# Reshaping a nanobody against a Brevundimonas mRNA interferase

The target, an mRNA interferase from Brevundimonas: MVQRGEIWWIKLDPTVGHKIRKTRPCVIVSPDAMNRSGASIIVPLTGGGAHRRFRVPASVQDKPGSAAVDQVRTVDHTRLGRRIGEADPRLLREVLAVLREMFED

The starting binder, a 118-residue nanobody: QVQLQESGGGLVQPGGSLRLSCIASGRTSSILVIGWFRQVPGKERTFVSGILLVRDSSYYVNSVKGRFTISRDRAKNTVYLQMNSLKPEDTAVYYCAALSLETLKMYWGQGTQVTVSS

Co-folded model of the target and the binder:
């Protein structure tokens, strides 16, 4: 069901503070062979920070933001909420390129 | 191409321990995640534990947290799964697996049987 390139609302841990933001849009970057196993690798989308290192400018539901590639993580599918849609293929390619850059740095 | 070889499976009593090993070879420089899946006959493989290499962070499914520990020896290109407090429900074939950023494909070992018999 979960496929690479999809954007989902995902409950993220850990969140500590006065107000806890538990759910964020995230891009699925893991291949479907892994996705079928009940876990995925994801990259969160944020409302700002596109100028930061390892961030990729992104638009989610027509709002500006960035893909926070430096916050890549593995999540259990019990944390997935509603499917939002699919990432622009260019965004997915750029996210993967940044992942390679982070790995080589 | 990534080649993976598992070892360390076997038969153990409940409450016992086993250590699984996975040696990775080939094009290992681009591995994003490496870890372990398990499969019970008639069901799909399920993720157990893995290391996300770019962040050097470990992940565990809830059913094994506190009992299993994943680790790696970077010099030997080896990943270990220390399995303690084993239960009959841990009985499965355990597969080492790696996700390559270069090919975006999963690579699998041949599997090693773990049997926990009461």
């Amino acid at each position: 069901m979960v496929q690479r390139g999809e954007i989902w609302w995902i409950k993220l841990d850990p969140t500590v503070g006065h107000k806890i933001r538990k759910t964020r849009p995230c891009v699925i970057v893991s291949p479907d062979a892994m996705n079928r196993s009940g876990a995925s690798i994801i990259v969160p989308l944020t409302g700002g920070g596109a100028h930061r290192r390892f961030r990729v400018p992104a638009s989610v539901q027509d709002k500006p933001g960035s893909a926070a590639v430096d916050q890549v993580r593995t999540v259990d599918h019990t944390r997935l909420g509603r499917r939002i849609g699919e990432a622009d293929p260019r965004l997915l390619r750029e996210v993967l390129a940044v992942l390679r850059e982070m790995f080589e740095d | 191409q990534v080649q993976l070889q598992e070892s360390g499976g076997g038969l153990v009593q409940p409450g016992g321990s086993l250590r699984l090993s996975c040696i990775a070879s080939g094009r290992t420089s681009s591995i994003l995640v490496i870890g372990w899946f398990r499969q019970v006959p008639g069901k799909e493989r399920t993720f157990v534990s893995g290391i996300l290499l770019v962040r050097d962070s470990s992940y565990y499914v809830n059913s094994v947290k506190g009992r299993f520990t994943i680790s790696r020896d970077r010099a030997k290109n080896t990943v270990y799964l220390q399995m303690n407090s084993l239960k009959p429900e841990d009985t499965a074939v355990y597969y080492c697996a790696a996700l390559s950023l270069e090919t975006l494909k999963m690579y699998w070992g041949q599997g090693t049987q773990v049997t926990v018999s009461s």

The target site includes helical residues such as Met34, Ser37, Leu96, Arg100 and Phe103, strand residues such as Ile41, Arg73 and Thr74, and loop residues such as Arg4, Pro31 and Val72. Numbering is sequential along each chain and follows no antibody scheme.

All structures and binding effects described here are computed, and none has been measured. Each mutant is made from, and compared with, the template: the best design up to that point.

## Mutant 1

What happens when the binder's CDR2 receives the replacement R55A?

Prediction: The mutant ranks higher and becomes the template. Arg55 lay against target Val72 and hydrogen-bonded to the backbone of Gln71 and Val72, but it also brought a positive charge near target Arg73. Alanine only grazes Val72. Relief of that repulsion may outweigh the lost bonds, although contacts shift elsewhere too, including a new salt bridge from binder Glu44 to target Arg36.

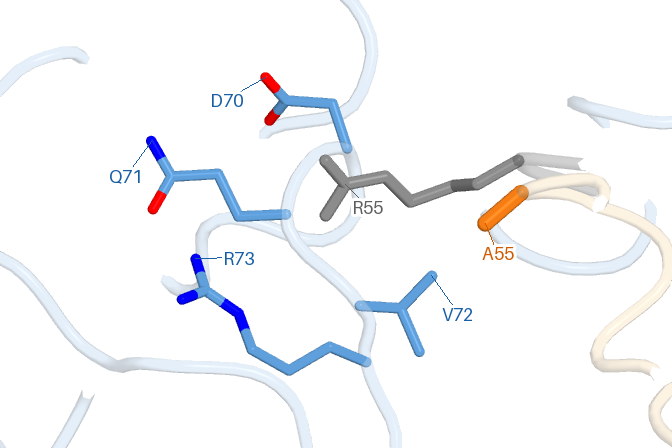
R55A, with the old side chain gray, the new one orange, and target Asp70, Gln71, Val72 and Arg73 blue. Here and below, any dashes link polar atoms that lie close in one sampled model; the text counts only contacts that most of the models share.

## Mutant 2

How does L101V, in CDR3, compare with the template?

Prediction: It ranks far lower. Binder Leu101 rests against target Leu99, Arg100 and Phe103. Valine keeps the first two and adds a backbone hydrogen bond to Arg100, but loses Phe103, while binder Leu32 shifts from target Ile41 to Phe103. Valine is probably too short to cover this helical surface.

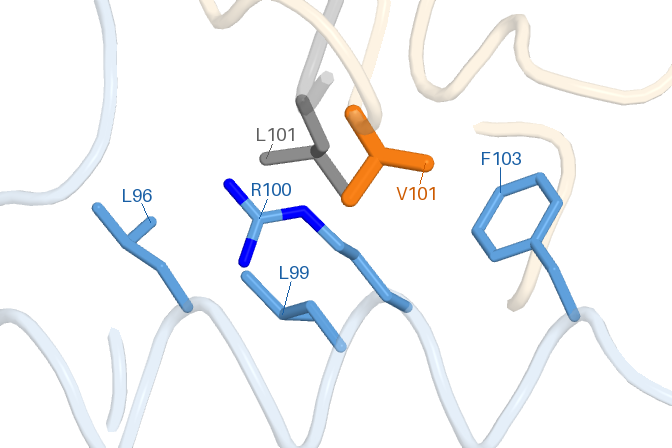
L101V beside target Leu96, Leu99, Arg100 and Phe103.

## Mutant 3

What does L53N do in CDR2?

Prediction: The replacement is predicted to be strongly deleterious. Asparagine meets target Phe103 just as leucine did, and binder Leu32 now reaches that ring too. These contacts do not explain the drop.

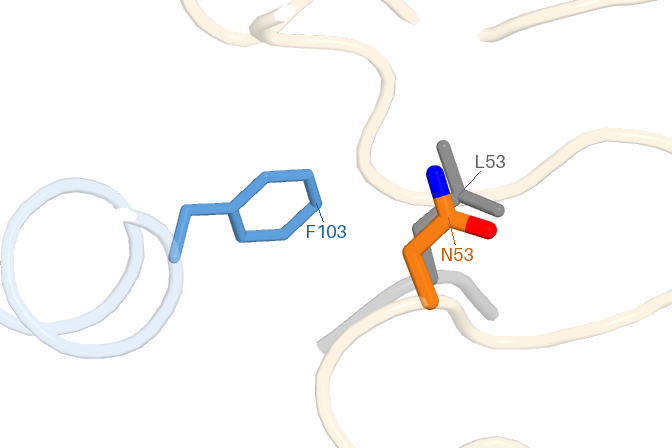
L53N next to target Phe103.

## Mutant 4

What follows from combining L52Q, L99A, L101I and L104V?

Prediction: The combination ranks far lower, and the nanobody cannot be placed reliably on the target. In the template, binder Leu52 covers target Ile41, Val72 and Arg73, while the CDR3 leucines cover target Pro31 and the helix from Leu96 to Phe103. Disturbing so much nonpolar packing is a plausible cause, but no single replacement can be blamed.

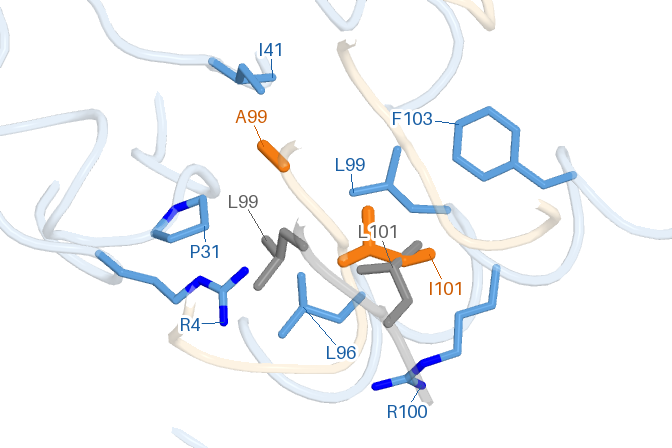
L101I and L99A among target Pro31, Leu96, Leu99, Arg100 and Phe103.

## Mutant 5

How does the binder fare with S30E, L53R, L99F and L101N?

Prediction: This set is predicted to be highly deleterious, leaving the binding geometry uncertain. Binder Ser30 only skimmed the target, but Leu53 and Leu101 both lay against target Phe103, and binder Leu99 against target Pro31. Polar groups around the phenyl ring, or extra bulk at the proline, could each contribute.

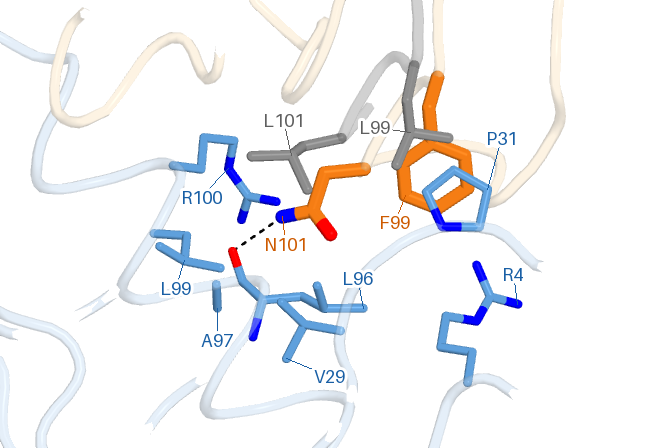
L101N and L99F with target Val29, Pro31, Leu96, Leu99 and Arg100.

## Mutant 6

What is the effect of V33F in CDR1?

Prediction: It is predicted to be beneficial, and V33F joins R55A in the template. Valine touched target Ile41, whereas phenylalanine spans Ile41 and Met34. The larger ring probably fills this hydrophobic patch more completely. Elsewhere, binder Phe47 regains a backbone hydrogen bond with target Ser37 that was present at the start, and the salt bridge from binder Glu44 disappears.

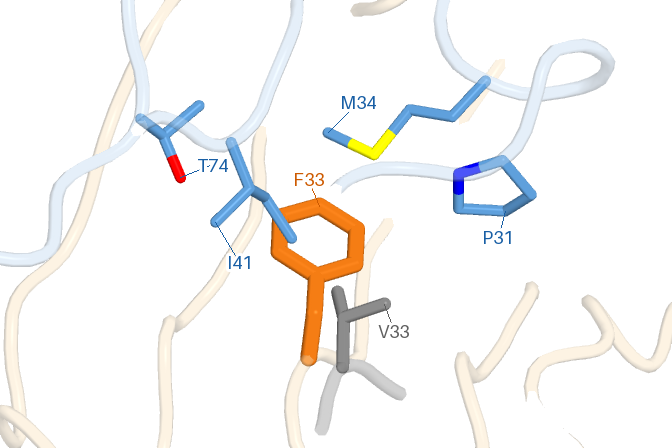
V33F facing target Pro31, Met34, Ile41 and Thr74.

## Mutant 7

Where does M106Y, in CDR3, rank?

Prediction: It ranks far lower than the template. Methionine and tyrosine both contact target Pro31, Ala33 and Met34, so their partners offer no clear explanation. A rigid ring may fit less well than a flexible chain, and binder Phe37 does lose touch with target Met34.

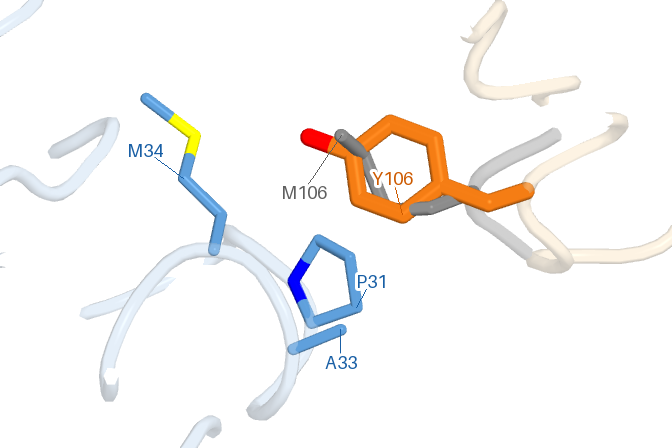
M106Y against target Pro31, Ala33 and Met34.

## Mutant 8

What comes of V54Y in CDR2?

Prediction: The replacement is predicted to be neutral, and the template keeps Val54. Either side chain lies against target Met102 and Phe103, and binder Leu32 picks up target Ile41. There seems to be room for a ring at this position, though it finds no additional partner.

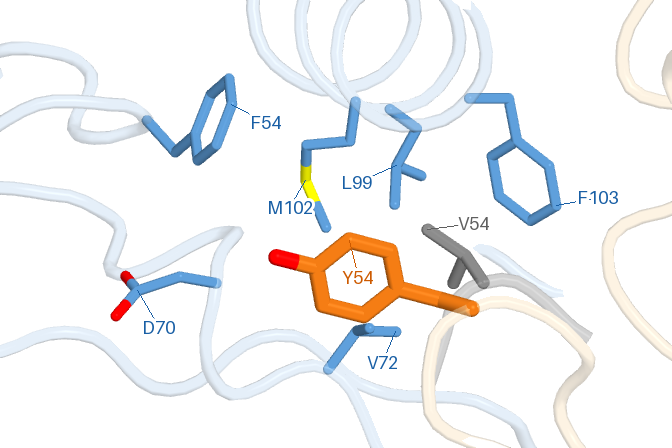
V54Y near target Val72, Leu99, Met102 and Phe103.

## Mutant 9

How does L53S affect the design?

Prediction: The ranking is essentially unchanged, so Leu53 stays. In this template leucine only brushes target Phe103, and serine settles against the same ring. A large hydrophobic side chain appears unnecessary here, which makes polarity alone a poor explanation for the asparagine result on the earlier template.

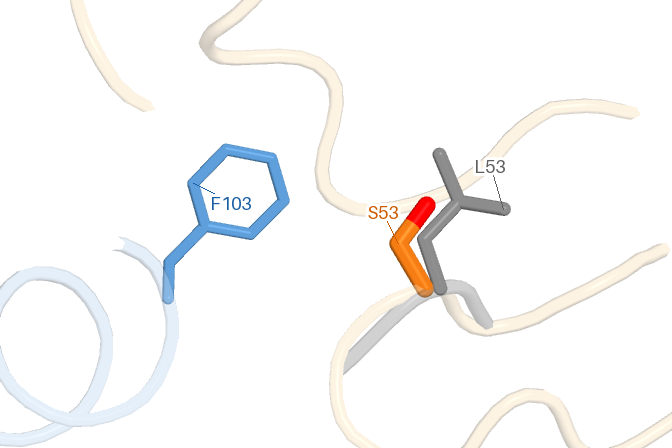
L53S beside target Phe103.

## Mutant 10

What do I31L, Y59N, L104V and M106R do together?

Prediction: The mutant ranks far lower, and no dependable complex emerges. Binder Ile31 was peripheral, but Tyr59 engaged target Arg73 and Thr74, Leu104 met target Leu96, and Met106 covered target Pro31, Ala33 and Met34. A charge on that last, nonpolar patch could be costly, as could shortening residue 104. These effects cannot be separated here.

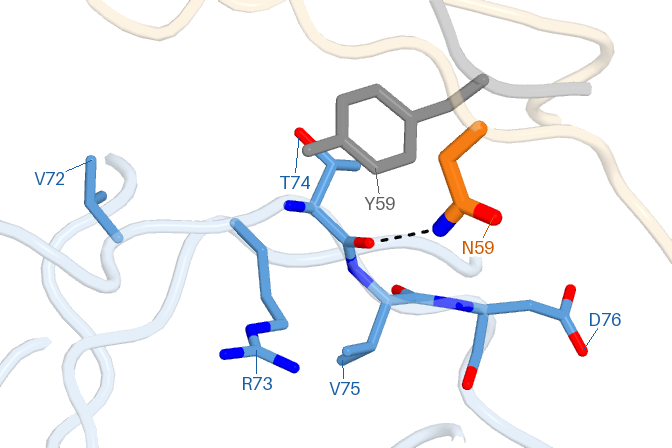
Y59N with target Val72, Arg73, Thr74, Val75 and Asp76.

## Mutant 11

What does Y59N do alone?

Prediction: It is predicted to be neutral and is not carried forward. Asparagine gives up tyrosine's contact with target Arg73 but still touches Thr74 and hydrogen-bonds to its backbone. The ring therefore seems dispensable, and the fall of mutant 10 probably involved its other replacements.

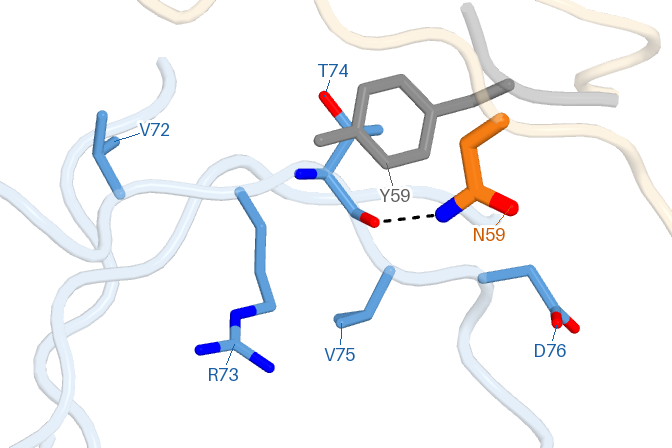
Y59N alongside the target segment from Val72 to Asp76.

## Mutant 12

How does F33S compare with the template?

Prediction: It ranks far lower. Serine loses target Met34 and scarcely reaches Ile41, both of which phenylalanine covered. New contacts from binder Tyr59 to target Val75 and Asp76 do not compensate. A small polar side chain presumably leaves the hydrophobic patch underfilled.

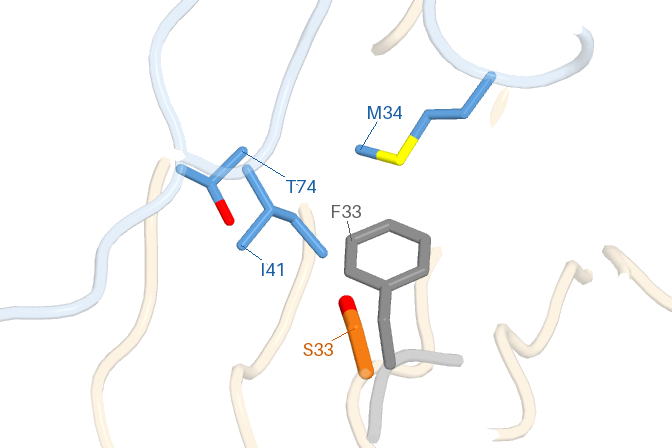
F33S opposite target Met34, Ile41 and Thr74.

## Mutant 13

What results from L32Q, F33M, Y59V and L104I?

Prediction: Together they are predicted to be strongly deleterious. Binder Gln32 leans on target Phe103, and Met33 preserves the contacts with target Met34 and Ile41. Val59 touches target Ala39 and Thr74 but cannot make tyrosine's hydrogen bond. Ile104 rests on target Arg4, losing both the backbone hydrogen bond to it and the contact with Leu96. These losses may matter, but none is isolated.

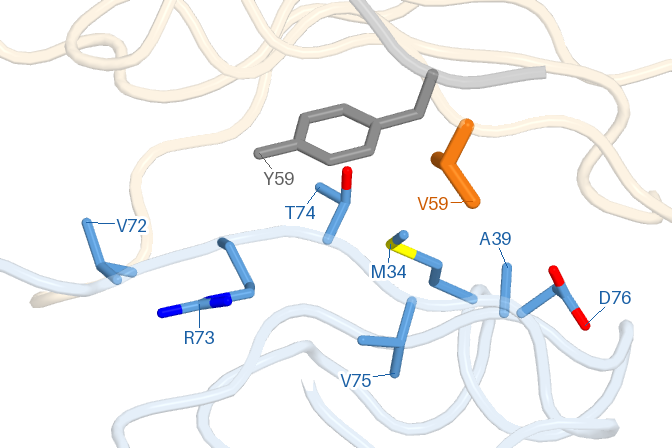
Y59V near target Ala39, Arg73, Thr74 and Asp76.

## Mutant 14

Where does a mutant carrying V54Q, L99M, L101R and L104Y rank?

Prediction: It ranks far lower. Binder Arg101 and Tyr104 form hydrogen bonds to the target backbone, and Met99 extends to target Ser30. However, Gln54 loses target Met102, and Arg101 loses target Leu99. One reading is that the added hydrogen bonds, which compete with water, cannot repay the lost hydrophobic packing.

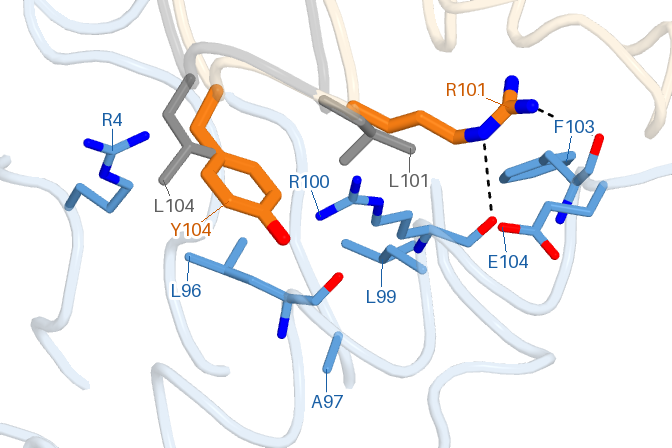
L101R and L104Y with target Arg4, Leu96, Leu99, Arg100 and Phe103.

## Mutant 15

What is the effect of E102D in CDR3?

Prediction: The mutant ranks about level with the template, which is retained. Binder Glu102 makes only glancing contact with target Arg100, and the shorter aspartate has no stable partner. There was apparently little to lose.

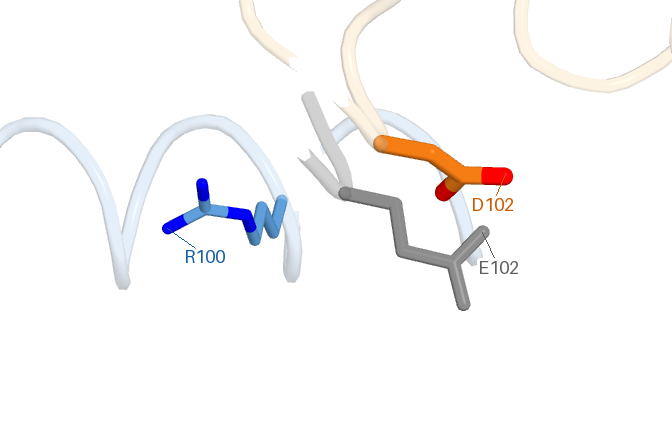
E102D near target Arg100.

## Mutant 16

How does the design respond to Y59S?

Prediction: The replacement is predicted to be neutral, and Tyr59 remains. Like asparagine, serine loses target Arg73 while keeping the contact with Thr74 and the hydrogen bond to its backbone. That shared bond may be why such differently sized side chains are interchangeable.

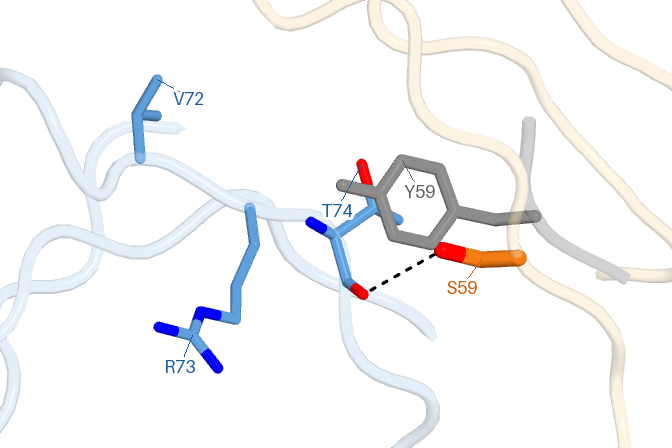
Y59S beside target Val72, Arg73 and Thr74.

## Mutant 17

What happens with F33K?

Prediction: Lysine is predicted to be highly deleterious, and the binder's position becomes uncertain. Phe33 lay against target Met34 and Ile41, whose side chains cannot neutralize a charge. The cost of burying lysine there is a likely cause, consistent with the ordering of phenylalanine over valine and serine.

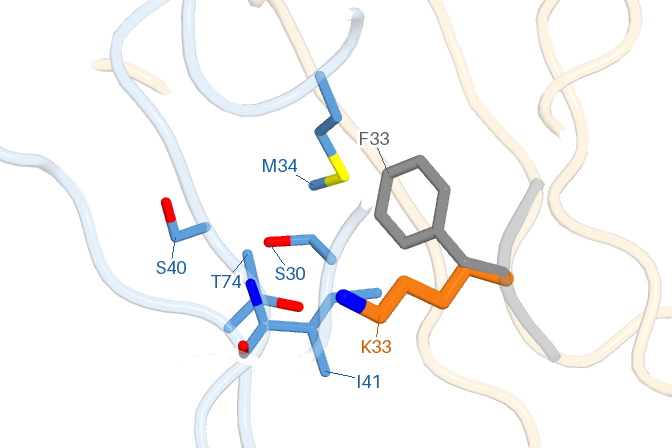
F33K, laid onto the template's pose, with target Ser30, Met34, Ser40, Ile41 and Thr74.

## Mutant 18

What follows from combining L53S, V54I, E102R and L104F?

Prediction: The mutant ranks higher and becomes the template. Binder Leu104 touched target Leu96 and made a backbone hydrogen bond to Arg4. Phenylalanine loses that bond but nestles among target Arg4, Ser30, Pro31 and Leu96. Binder Ile54 keeps target Met102 and trades Phe103 for Val72, while Ser53 and Arg102 stay marginal. The ring's broader packing is a plausible source of the gain, but L104F is never tested alone.

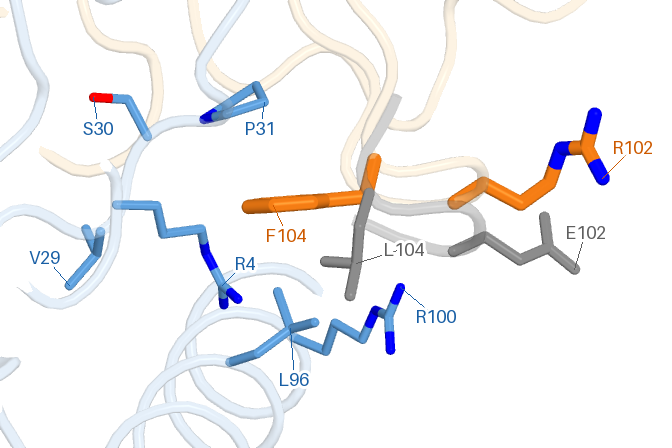
L104F and E102R with target Arg4, Val29, Ser30, Pro31, Leu96 and Arg100.

## The resulting design

Mutant 18 is the best overall. It carries V33F, L53S, V54I, R55A, E102R and L104F, ranks far higher than the start, and has a confidently predicted interface.

Its sequence: QVQLQESGGGLVQPGGSLRLSCIASGRTSSILFIGWFRQVPGKERTFVSGILSIADSSYYVNSVKGRFTISRDRAKNTVYLQMNSLKPEDTAVYYCAALSLRTFKMYWGQGTQVTVSS

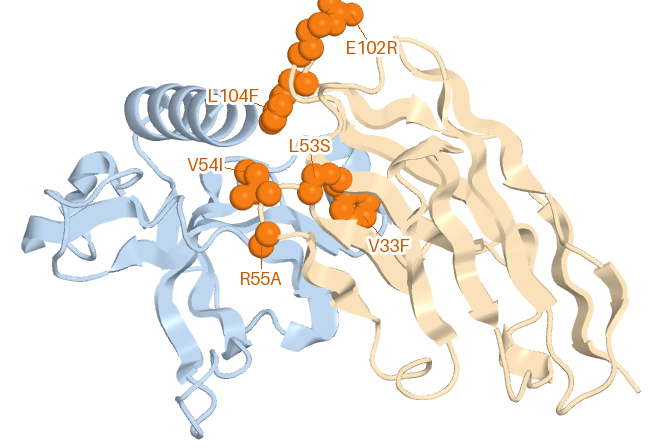
The whole final complex, with the target pale blue, the binder pale orange, and side chains that differ from the start as orange spheres.

## What this target wants from a binder

The predictions favor well-fitted hydrophobic side chains. The clearest cases are binder Phe33 at the target's Met34 and Ile41 patch, Leu101 across target Leu99, Arg100 and Phe103, and flexible Met106 over target Ala33 and Met34. Phe104, between target Pro31 and Leu96, is favored as part of a combination. Binder Leu52 and Leu99 and framework Phe37 and Phe47 also carry the modelled interface, though none is varied alone.

The predictions are more permissive elsewhere. Binder position 59 accepts tyrosine, asparagine or serine, each able to hydrogen-bond to the backbone of target Thr74. Position 54 has room for a larger side chain, position 102 tolerates either charge in the designs tried, and position 53 accepts serine, although asparagine fares badly.

They favor small, neutral alanine over arginine at binder position 55, near target Arg73. They disfavor a small polar or charged residue at 33, a shorter side chain at 101, and tyrosine at 106. Extra hydrogen bonds are not expected to rescue a design that gives up its hydrophobic fit.